User: The target is a DUF6908 domain-containing protein from Halorientalis persicus.

Target sequence: MQFPMGTIRQILAAHGIDSIDDLEVNDPVTVSPPAFEDLTIERIGDDLVAVGHYYIQRGDQMCDPEITFKETDDRWRPVEYIHHPLGKQRFDESGLMEVQQFISSWDSRLEKQGFVRAAEQDANSGEEQS

Starting antibody Fv, numbered sequentially along each chain: VH: EVQLVESGGGLIQPGGSLRLSCVVSGFSVNFHAMSWIRQAPGKGLEWVSVIDPIGDTDYADSVKGRFTISRDSSQNTLYLQMNSLRAEDTAVYYCARIRFFYIAWGQGTLVTVSS VL: DIQMTQSPSPLSASVGDRVTITCQASQDISNKLNWYQQKPGKAPKLLIHDADSLEAGVPSRFSGSGSGTDFTFTISSLQPEDIATYYCQQRKDSLLTFGGGTKVEIK

Here is the predicted structure of the unmutated complex.
Amino acid sequence: MQFPMGTIRQILAAHGIDSIDDLEVNDPVTVSPPAFEDLTIERIGDDLVAVGHYYIQRGDQMCDPEITFKETDDRWRPVEYIHHPLGKQRFDESGLMEVQQFISSWDSRLEKQGFVRAAEQDANSGEEQS
Amino acid sequence: EVQLVESGGGLIQPGGSLRLSCVVSGFSVNFHAMSWIRQAPGKGLEWVSVIDPIGDTDYADSVKGRFTISRDSSQNTLYLQMNSLRAEDTAVYYCARIRFFYIAWGQGTLVTVSS
Amino acid sequence: DIQMTQSPSPLSASVGDRVTITCQASQDISNKLNWYQQKPGKAPKLLIHDADSLEAGVPSRFSGSGSGTDFTFTISSLQPEDIATYYCQQRKDSLLTFGGGTKVEIK
Repeated sequence: MQFPMGTIRQILAAHGIDSIDDLEVNDPVTVSPPAFEDLTIERIGDDLVAVGHYYIQRGDQMCDPEITFKETDDRWRPVEYIHHPLGKQRFDESGLMEVQQFISSWDSRLEKQGFVRAAEQDANSGEEQS
Repeated sequence: EVQLVESGGGLIQPGGSLRLSCVVSGFSVNFHAMSWIRQAPGKGLEWVSVIDPIGDTDYADSVKGRFTISRDSSQNTLYLQMNSLRAEDTAVYYCARIRFFYIAWGQGTLVTVSS
Repeated sequence: DIQMTQSPSPLSASVGDRVTITCQASQDISNKLNWYQQKPGKAPKLLIHDADSLEAGVPSRFSGSGSGTDFTFTISSLQPEDIATYYCQQRKDSLLTFGGGTKVEIK
């Protein structure tokens, strides 16, 4: 599935981000719909994008969950899964096949939960949050 | 509002099978870790099984090979299939959602295994 | 598997007493330990997560400390409504094992 993250692409587009190059390393995009936990999209390396829901533990960001994608020519391949509440981690640089169904369900659920609308509302306000 | 509602408990003979259901609302069953936790009468809490967002499962040694955790995202329901039941499986079974460092609990359903 | 050993069990104390419950893990679990309160007929309630972080709405008389293998839960001044069984739970791995519980009673 070339672009199973269609909702993520729409979220990024609402923030004026059309490719990974428009996303600065360590400058995350966070979307906060009223009834649901925040979603964070962050470039963590030249070709690595992390997407996840996080919580803070003693100043450390914890993942519930996080999936890291390796981006090549606008294709996102999942390479790492982290789930801190259960202490789970999976890594496969060639692609994590076991997360594909979760990714598809997650992307669809994010759309239904209003993350695109929340991202569009952020863009209409035109203000960066500190 | 987060709600977890267990059902399917009852009286069963040793060696029998039973499936517990937990219908959840206020969240999607497949986006958080889900767990079954049981408490035998007058005893402490015993973790039984867990399933994480990508479908990985783990089981307590006491139930491995006999119990199977599963979920159905279209029905927003968590299941526990219990086979080859034994008297020591008698307990209140709680459905639980694990999110960050929180566990949200259902009200429990009683399973009694006796002749 | 990570085993959790909890003591004392049971415990009797007077209103106003300082109550201390300990929990020991069979291996290093960092700060990945929670404390729960369970009253009869009710599901457990989270009081403290990650060894020392008090849950919102939980009275300040409850506290926790420790890391590694040795953990302590304290009620600074026991109240009648604190009669319950208290459990520690490790969160280092997916088994999420509980301690055996400490039933706290008023003398």

Model: All structures and binding changes here are computed predictions rather than measurements.

User: What do VH p.Arg99Tyr and p.Phe100Lys do in the first trial?

Model: Predicted affinity rises sharply, making this the current lead. In CDR-H3, Arg99 only grazes the target, whereas Tyr99 packs and hydrogen-bonds with target Glu37. VH Lys100 gives up some packing but keeps contact with target Tyr55 and the backbone hydrogen bond to Asp64. Its positive charge may suit this acidic neighbourhood, though either replacement could drive the gain.

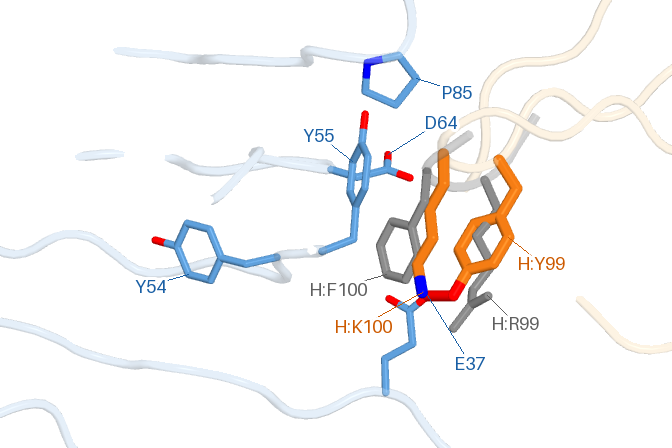
VH p.Arg99Tyr and p.Phe100Lys near target Glu37, Tyr55 and Asp64, with old side chains gray, new ones orange and target residues blue. Only one of the repeated predictions is pictured each time, with dashes for its possible hydrogen bonds; a bond that most other predictions lack is treated as absent in the text.

User: What about VH p.Val50Tyr with p.Lys100Met?

Model: They are expected to reduce affinity greatly. VH Met100 keeps lysine's contacts without its charge. In CDR-H2, Tyr50 reaches beyond target Leu86 to Lys88, and VH Asp58 loses its salt bridge to that lysine, possibly through crowding.

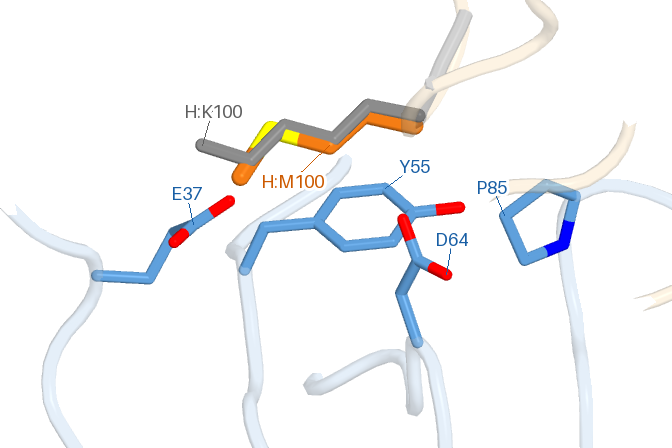
VH p.Lys100Met beside target Glu37, Tyr55 and Asp64.

User: And VH p.Ser28Val with VL p.Ser94Met?

Model: Predicted affinity falls. In CDR-H1, Val28 packs against target Arg109 but cannot supply serine's hydrogen bond. In CDR-L3, Met94 still touches target Leu86 but loses the hydrogen bond between their backbones. The bridge from VH Asp58 to target Lys88 also disappears.

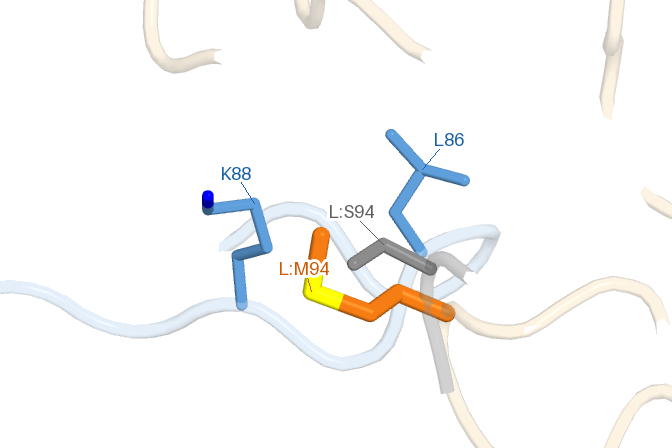
VL p.Ser94Met beside target Leu86 and Lys88.

User: How do VH p.Ser28Asp and p.Phe31Leu fare?

Model: This pair is expected to enhance affinity and becomes the current lead. VH Asp28 turns the hydrogen bond with target Arg109 into a salt bridge, a plausible source of the gain. VH Leu31 keeps the hydrophobic packing on target Phe102 and Trp106 and also meets Arg109.

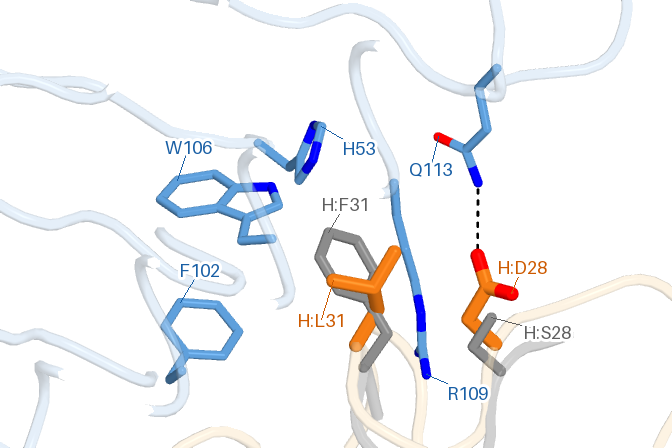
VH p.Ser28Asp and p.Phe31Leu near target Phe102, Trp106 and Arg109.

User: What follows from VH p.Pro53Ile and p.Asp56Ser?

Model: Predicted affinity drops. In CDR-H2, Ile53 adds packing on target Pro65 and Tyr81, but Ser56 forfeits the salt bridge to target Arg90, and VH Asp52 loses its hydrogen bond to Tyr81. New bridges from VH Asp52 to target Lys88 and VH Lys100 to target Glu37 apparently do not compensate.

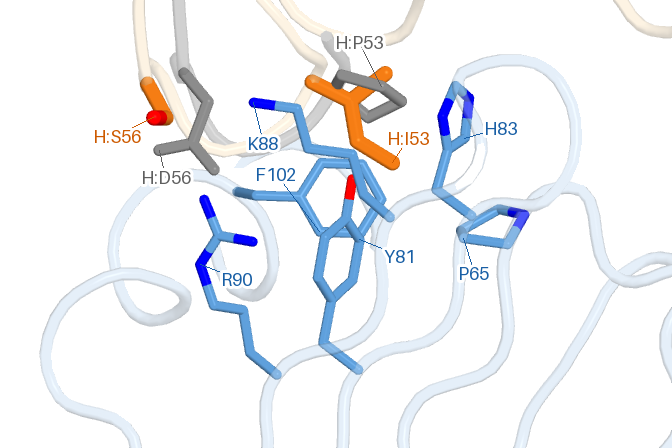
VH p.Pro53Ile and p.Asp56Ser near target Tyr81, His83 and Arg90.

User: And VH p.Asp28Val plus p.Tyr99Asp?

Model: These are expected to reduce affinity. VH Val28 cannot form the salt bridge to target Arg109. VH Asp99 drops tyrosine's contacts with target Glu37 and sits near Asp64, where like charges probably repel. VH Lys100 now bridges to both target acids but loses its backbone hydrogen bond.

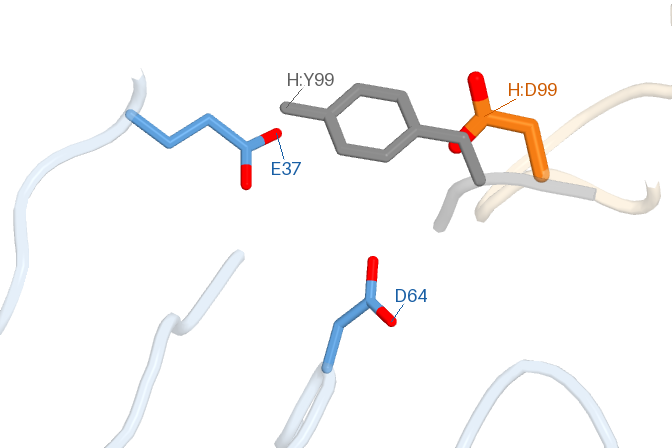
VH p.Tyr99Asp near target Glu37 and Asp64.

User: What happens with VH p.Asn30Val and VL p.Asn31Asp?

Model: Predicted affinity rises, and the current lead takes both. In CDR-L1, Asp31 adds a salt bridge to asparagine's packing on target Arg58, which may explain the gain. VH residue 30 only brushes the target before and after, while VH Ser73 gains a hydrogen bond to target Arg109.

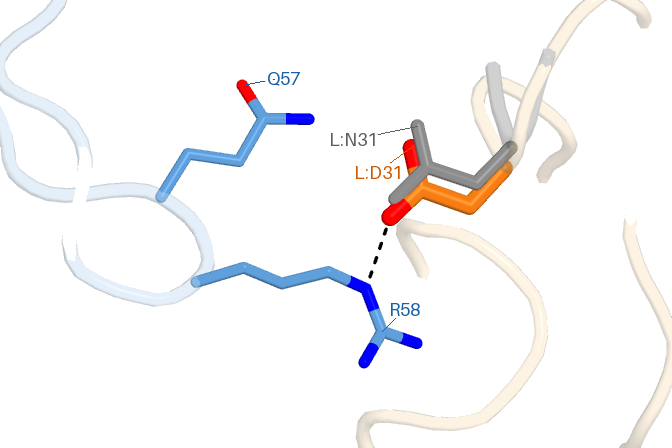
VL p.Asn31Asp beside target Gln57 and Arg58.

User: How about VH p.Asp52Leu with VL p.Asp31Ser?

Model: Predicted affinity falls. VH Leu52 packs on target Leu86 and Lys88 but cannot hydrogen-bond to Tyr81, and VH Val50 loses touch with Leu86. The small VL Ser31 gives up both the packing and the salt bridge with target Arg58.

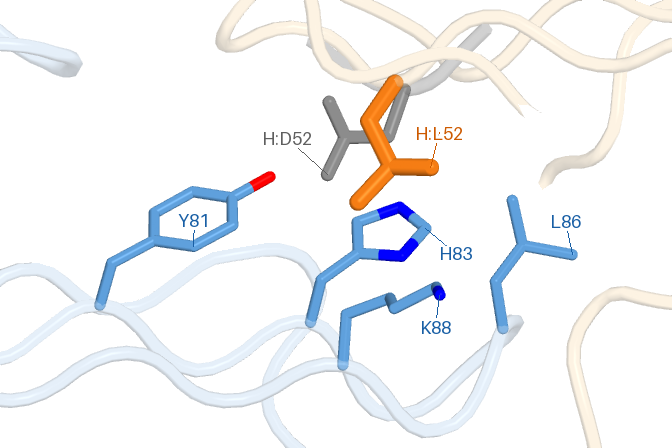
VH p.Asp52Leu among target Tyr81, Leu86 and Lys88.

User: And VH p.Asp58Glu with VL p.Asp93Tyr?

Model: The pair is expected to reduce affinity, though the direct contacts do not show why. VH Glu58 keeps the bridge to target Lys88, and VL residue 93 stays peripheral. Elsewhere, VH Ser73 loses its bond to target Arg109, and VH Ile98 its packing on target Leu86.

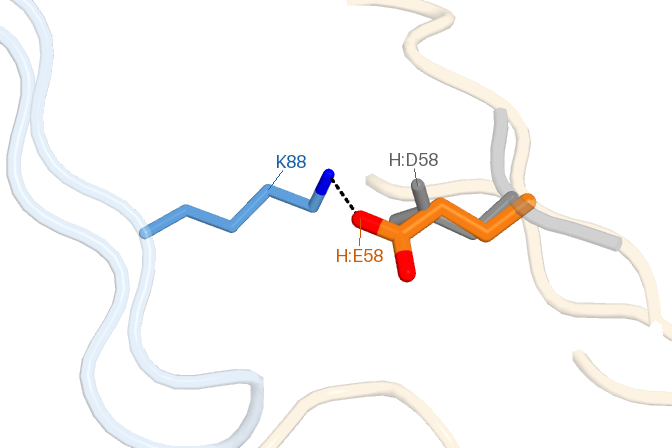
VH p.Asp58Glu beside target Lys88.

User: What do VH p.Ala33Asn and p.Lys100Glu do?

Model: Predicted affinity falls steeply, and the complex cannot be modelled reliably, so the new contacts are unknown. VH Asn33 may be too large or polar where alanine meets target Leu86, and VH Glu100 could be repelled by target Glu37 and Asp64.

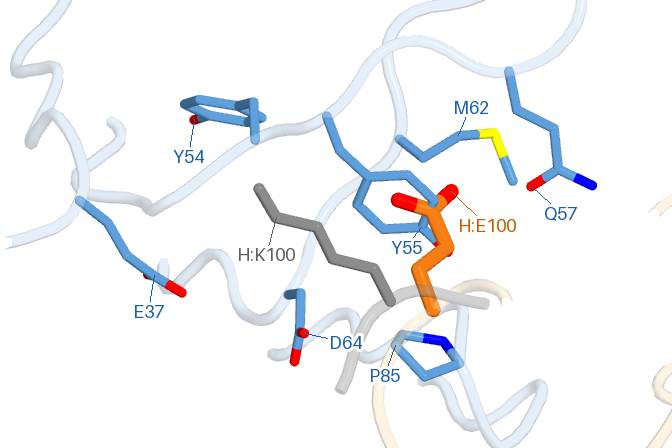
VH p.Lys100Glu, overlaid on the earlier design's pose, near target Glu37, Tyr55 and Asp64.

User: What about VH p.Ile54Trp and VL p.Asp31Gln?

Model: They are expected to reduce affinity substantially. VH Ile54 nestles against target Tyr81, Val99 and Phe102; tryptophan leaves Phe102 and touches Arg90, suggesting a poor fit. VL Gln31 trades the salt bridge with target Arg58 for a hydrogen bond, and VL Leu96 loses contact with target Leu86.

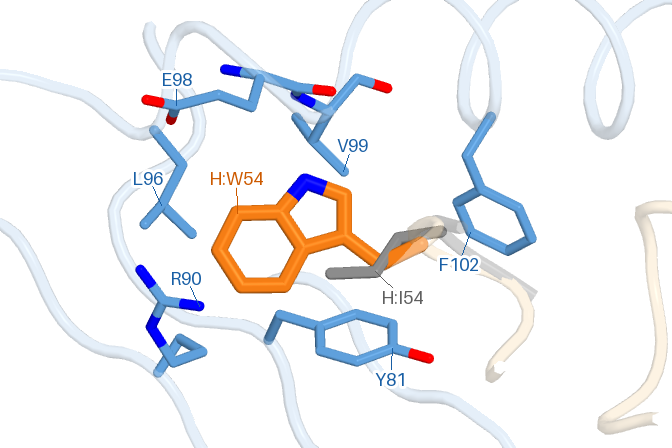
VH p.Ile54Trp among target Tyr81, Arg90, Val99 and Phe102.

User: And VH p.Asp28Glu with VL p.Asp52Trp?

Model: Predicted affinity is essentially unchanged, and the current lead stays. VH Glu28 preserves the salt bridge to target Arg109, so either acid seems to serve. In CDR-L2, Trp52 swaps a bridge to target Arg58 for packing, perhaps an even trade.

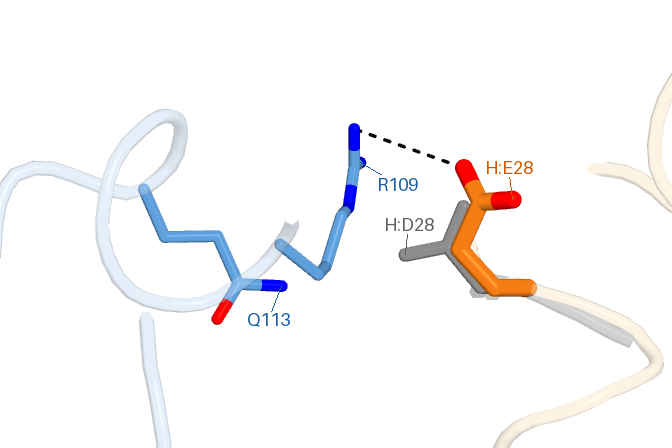
VH p.Asp28Glu near target Arg109 and Gln113.

User: How do VH p.Ile54Gly and VL p.Arg91Asn fare?

Model: Predicted affinity drops sharply. VH Gly54 makes a backbone hydrogen bond to target Tyr81 but has no side chain for the hydrophobic patch, probably a costly loss. In CDR-L3, Asn91 loses arginine's hydrogen bond to the backbone of target Pro85.

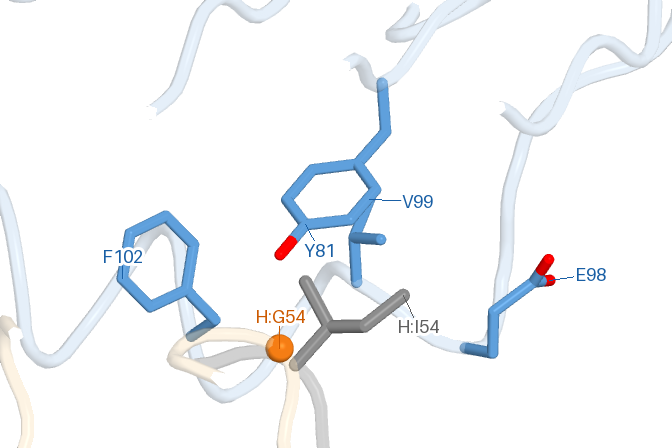
VH p.Ile54Gly near target Tyr81, Val99 and Phe102.

User: What comes of VH p.Ile103Met with VL p.Asp31Tyr?

Model: They are expected to enhance affinity, giving a new current lead. VL Tyr31 gives up the salt bridge but packs on target Gln57 as well as Arg58, so broader packing may substitute for charge. VH residue 103 has no lasting target contact in either form, though an indirect effect is possible.

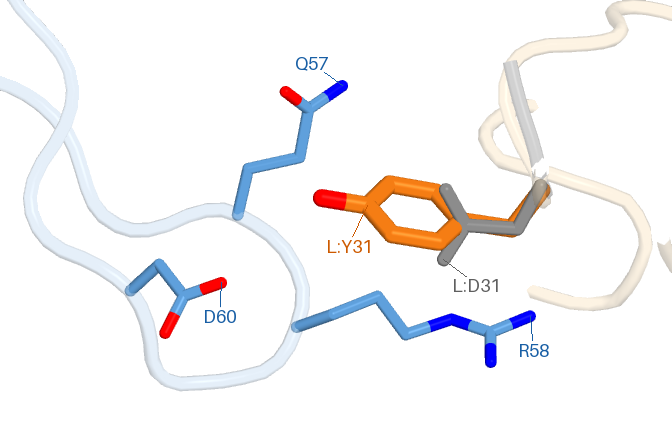
VL p.Asp31Tyr beside target Gln57, Arg58 and Asp60.

User: And VH p.Ile54His with VL p.Arg91Thr?

Model: Predicted affinity falls. VH His54 keeps isoleucine's partners and adds target Glu98, but its polar ring may suit the hydrophobic patch less well. VL residue 91 only skims target Pro85 either way. VL Tyr31 loses its packing on target Gln57, while VL Asp50 gains a bridge to target Arg58.

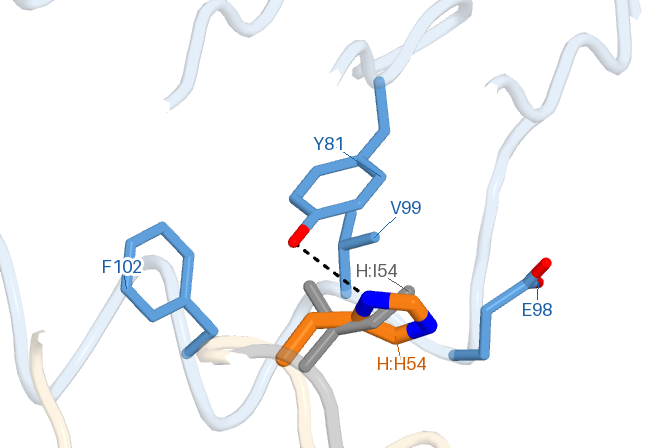
VH p.Ile54His among target Tyr81, Glu98, Val99 and Phe102.

User: Which design is best overall?

Model: The current lead, with a confidently modelled interface and predicted affinity far above the start. It carries VH p.Ser28Asp, p.Asn30Val, p.Phe31Leu, p.Arg99Tyr, p.Phe100Lys and p.Ile103Met, plus VL p.Asn31Tyr.

Its sequence is: VH: EVQLVESGGGLIQPGGSLRLSCVVSGFDVVLHAMSWIRQAPGKGLEWVSVIDPIGDTDYADSVKGRFTISRDSSQNTLYLQMNSLRAEDTAVYYCARIYKFYMAWGQGTLVTVSS VL: DIQMTQSPSPLSASVGDRVTITCQASQDISYKLNWYQQKPGKAPKLLIHDADSLEAGVPSRFSGSGSGTDFTFTISSLQPEDIATYYCQQRKDSLLTFGGGTKVEIK

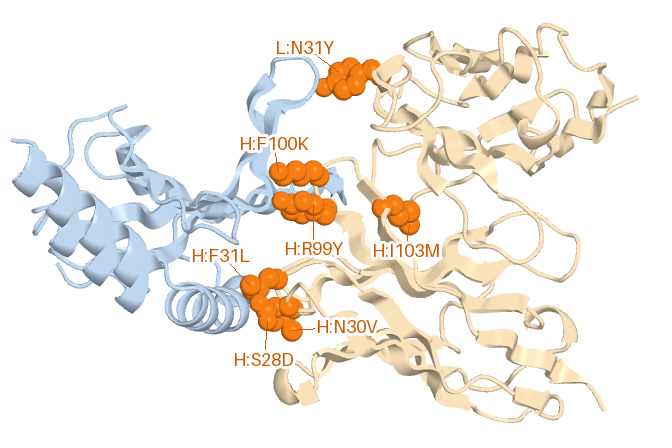
The final complex, with the target pale blue, the binder pale orange and side chains that differ from the start as orange spheres.

User: What does this target want from a binder?

Model: The replacements come in pairs, so individual preferences are inferences. The predictions favor acids facing the target's basic residues: VH 28 for Arg109, VH Asp56 for Arg90 and VH Asp58 for Lys88, with VH Asp52 hydrogen-bonding to Tyr81. Near target Glu37 and Asp64, they favor VH Tyr99 and Lys100. Target Arg58 accepts an acid or an aromatic ring at VL 31 and 52.

Aliphatic side chains suit the hydrophobic surfaces: VH Leu31 on target Phe102 and Trp106, and VH Ile54 on Tyr81, Val99 and Phe102. Around target Leu86, the predictions favor keeping the small VH Ala33, VH Val50 and VL Ser94. They argue against acids at VH 99 or 100, valine at VH 28, extra bulk beside target Leu86, and a bulky, polar or absent side chain at VH 54.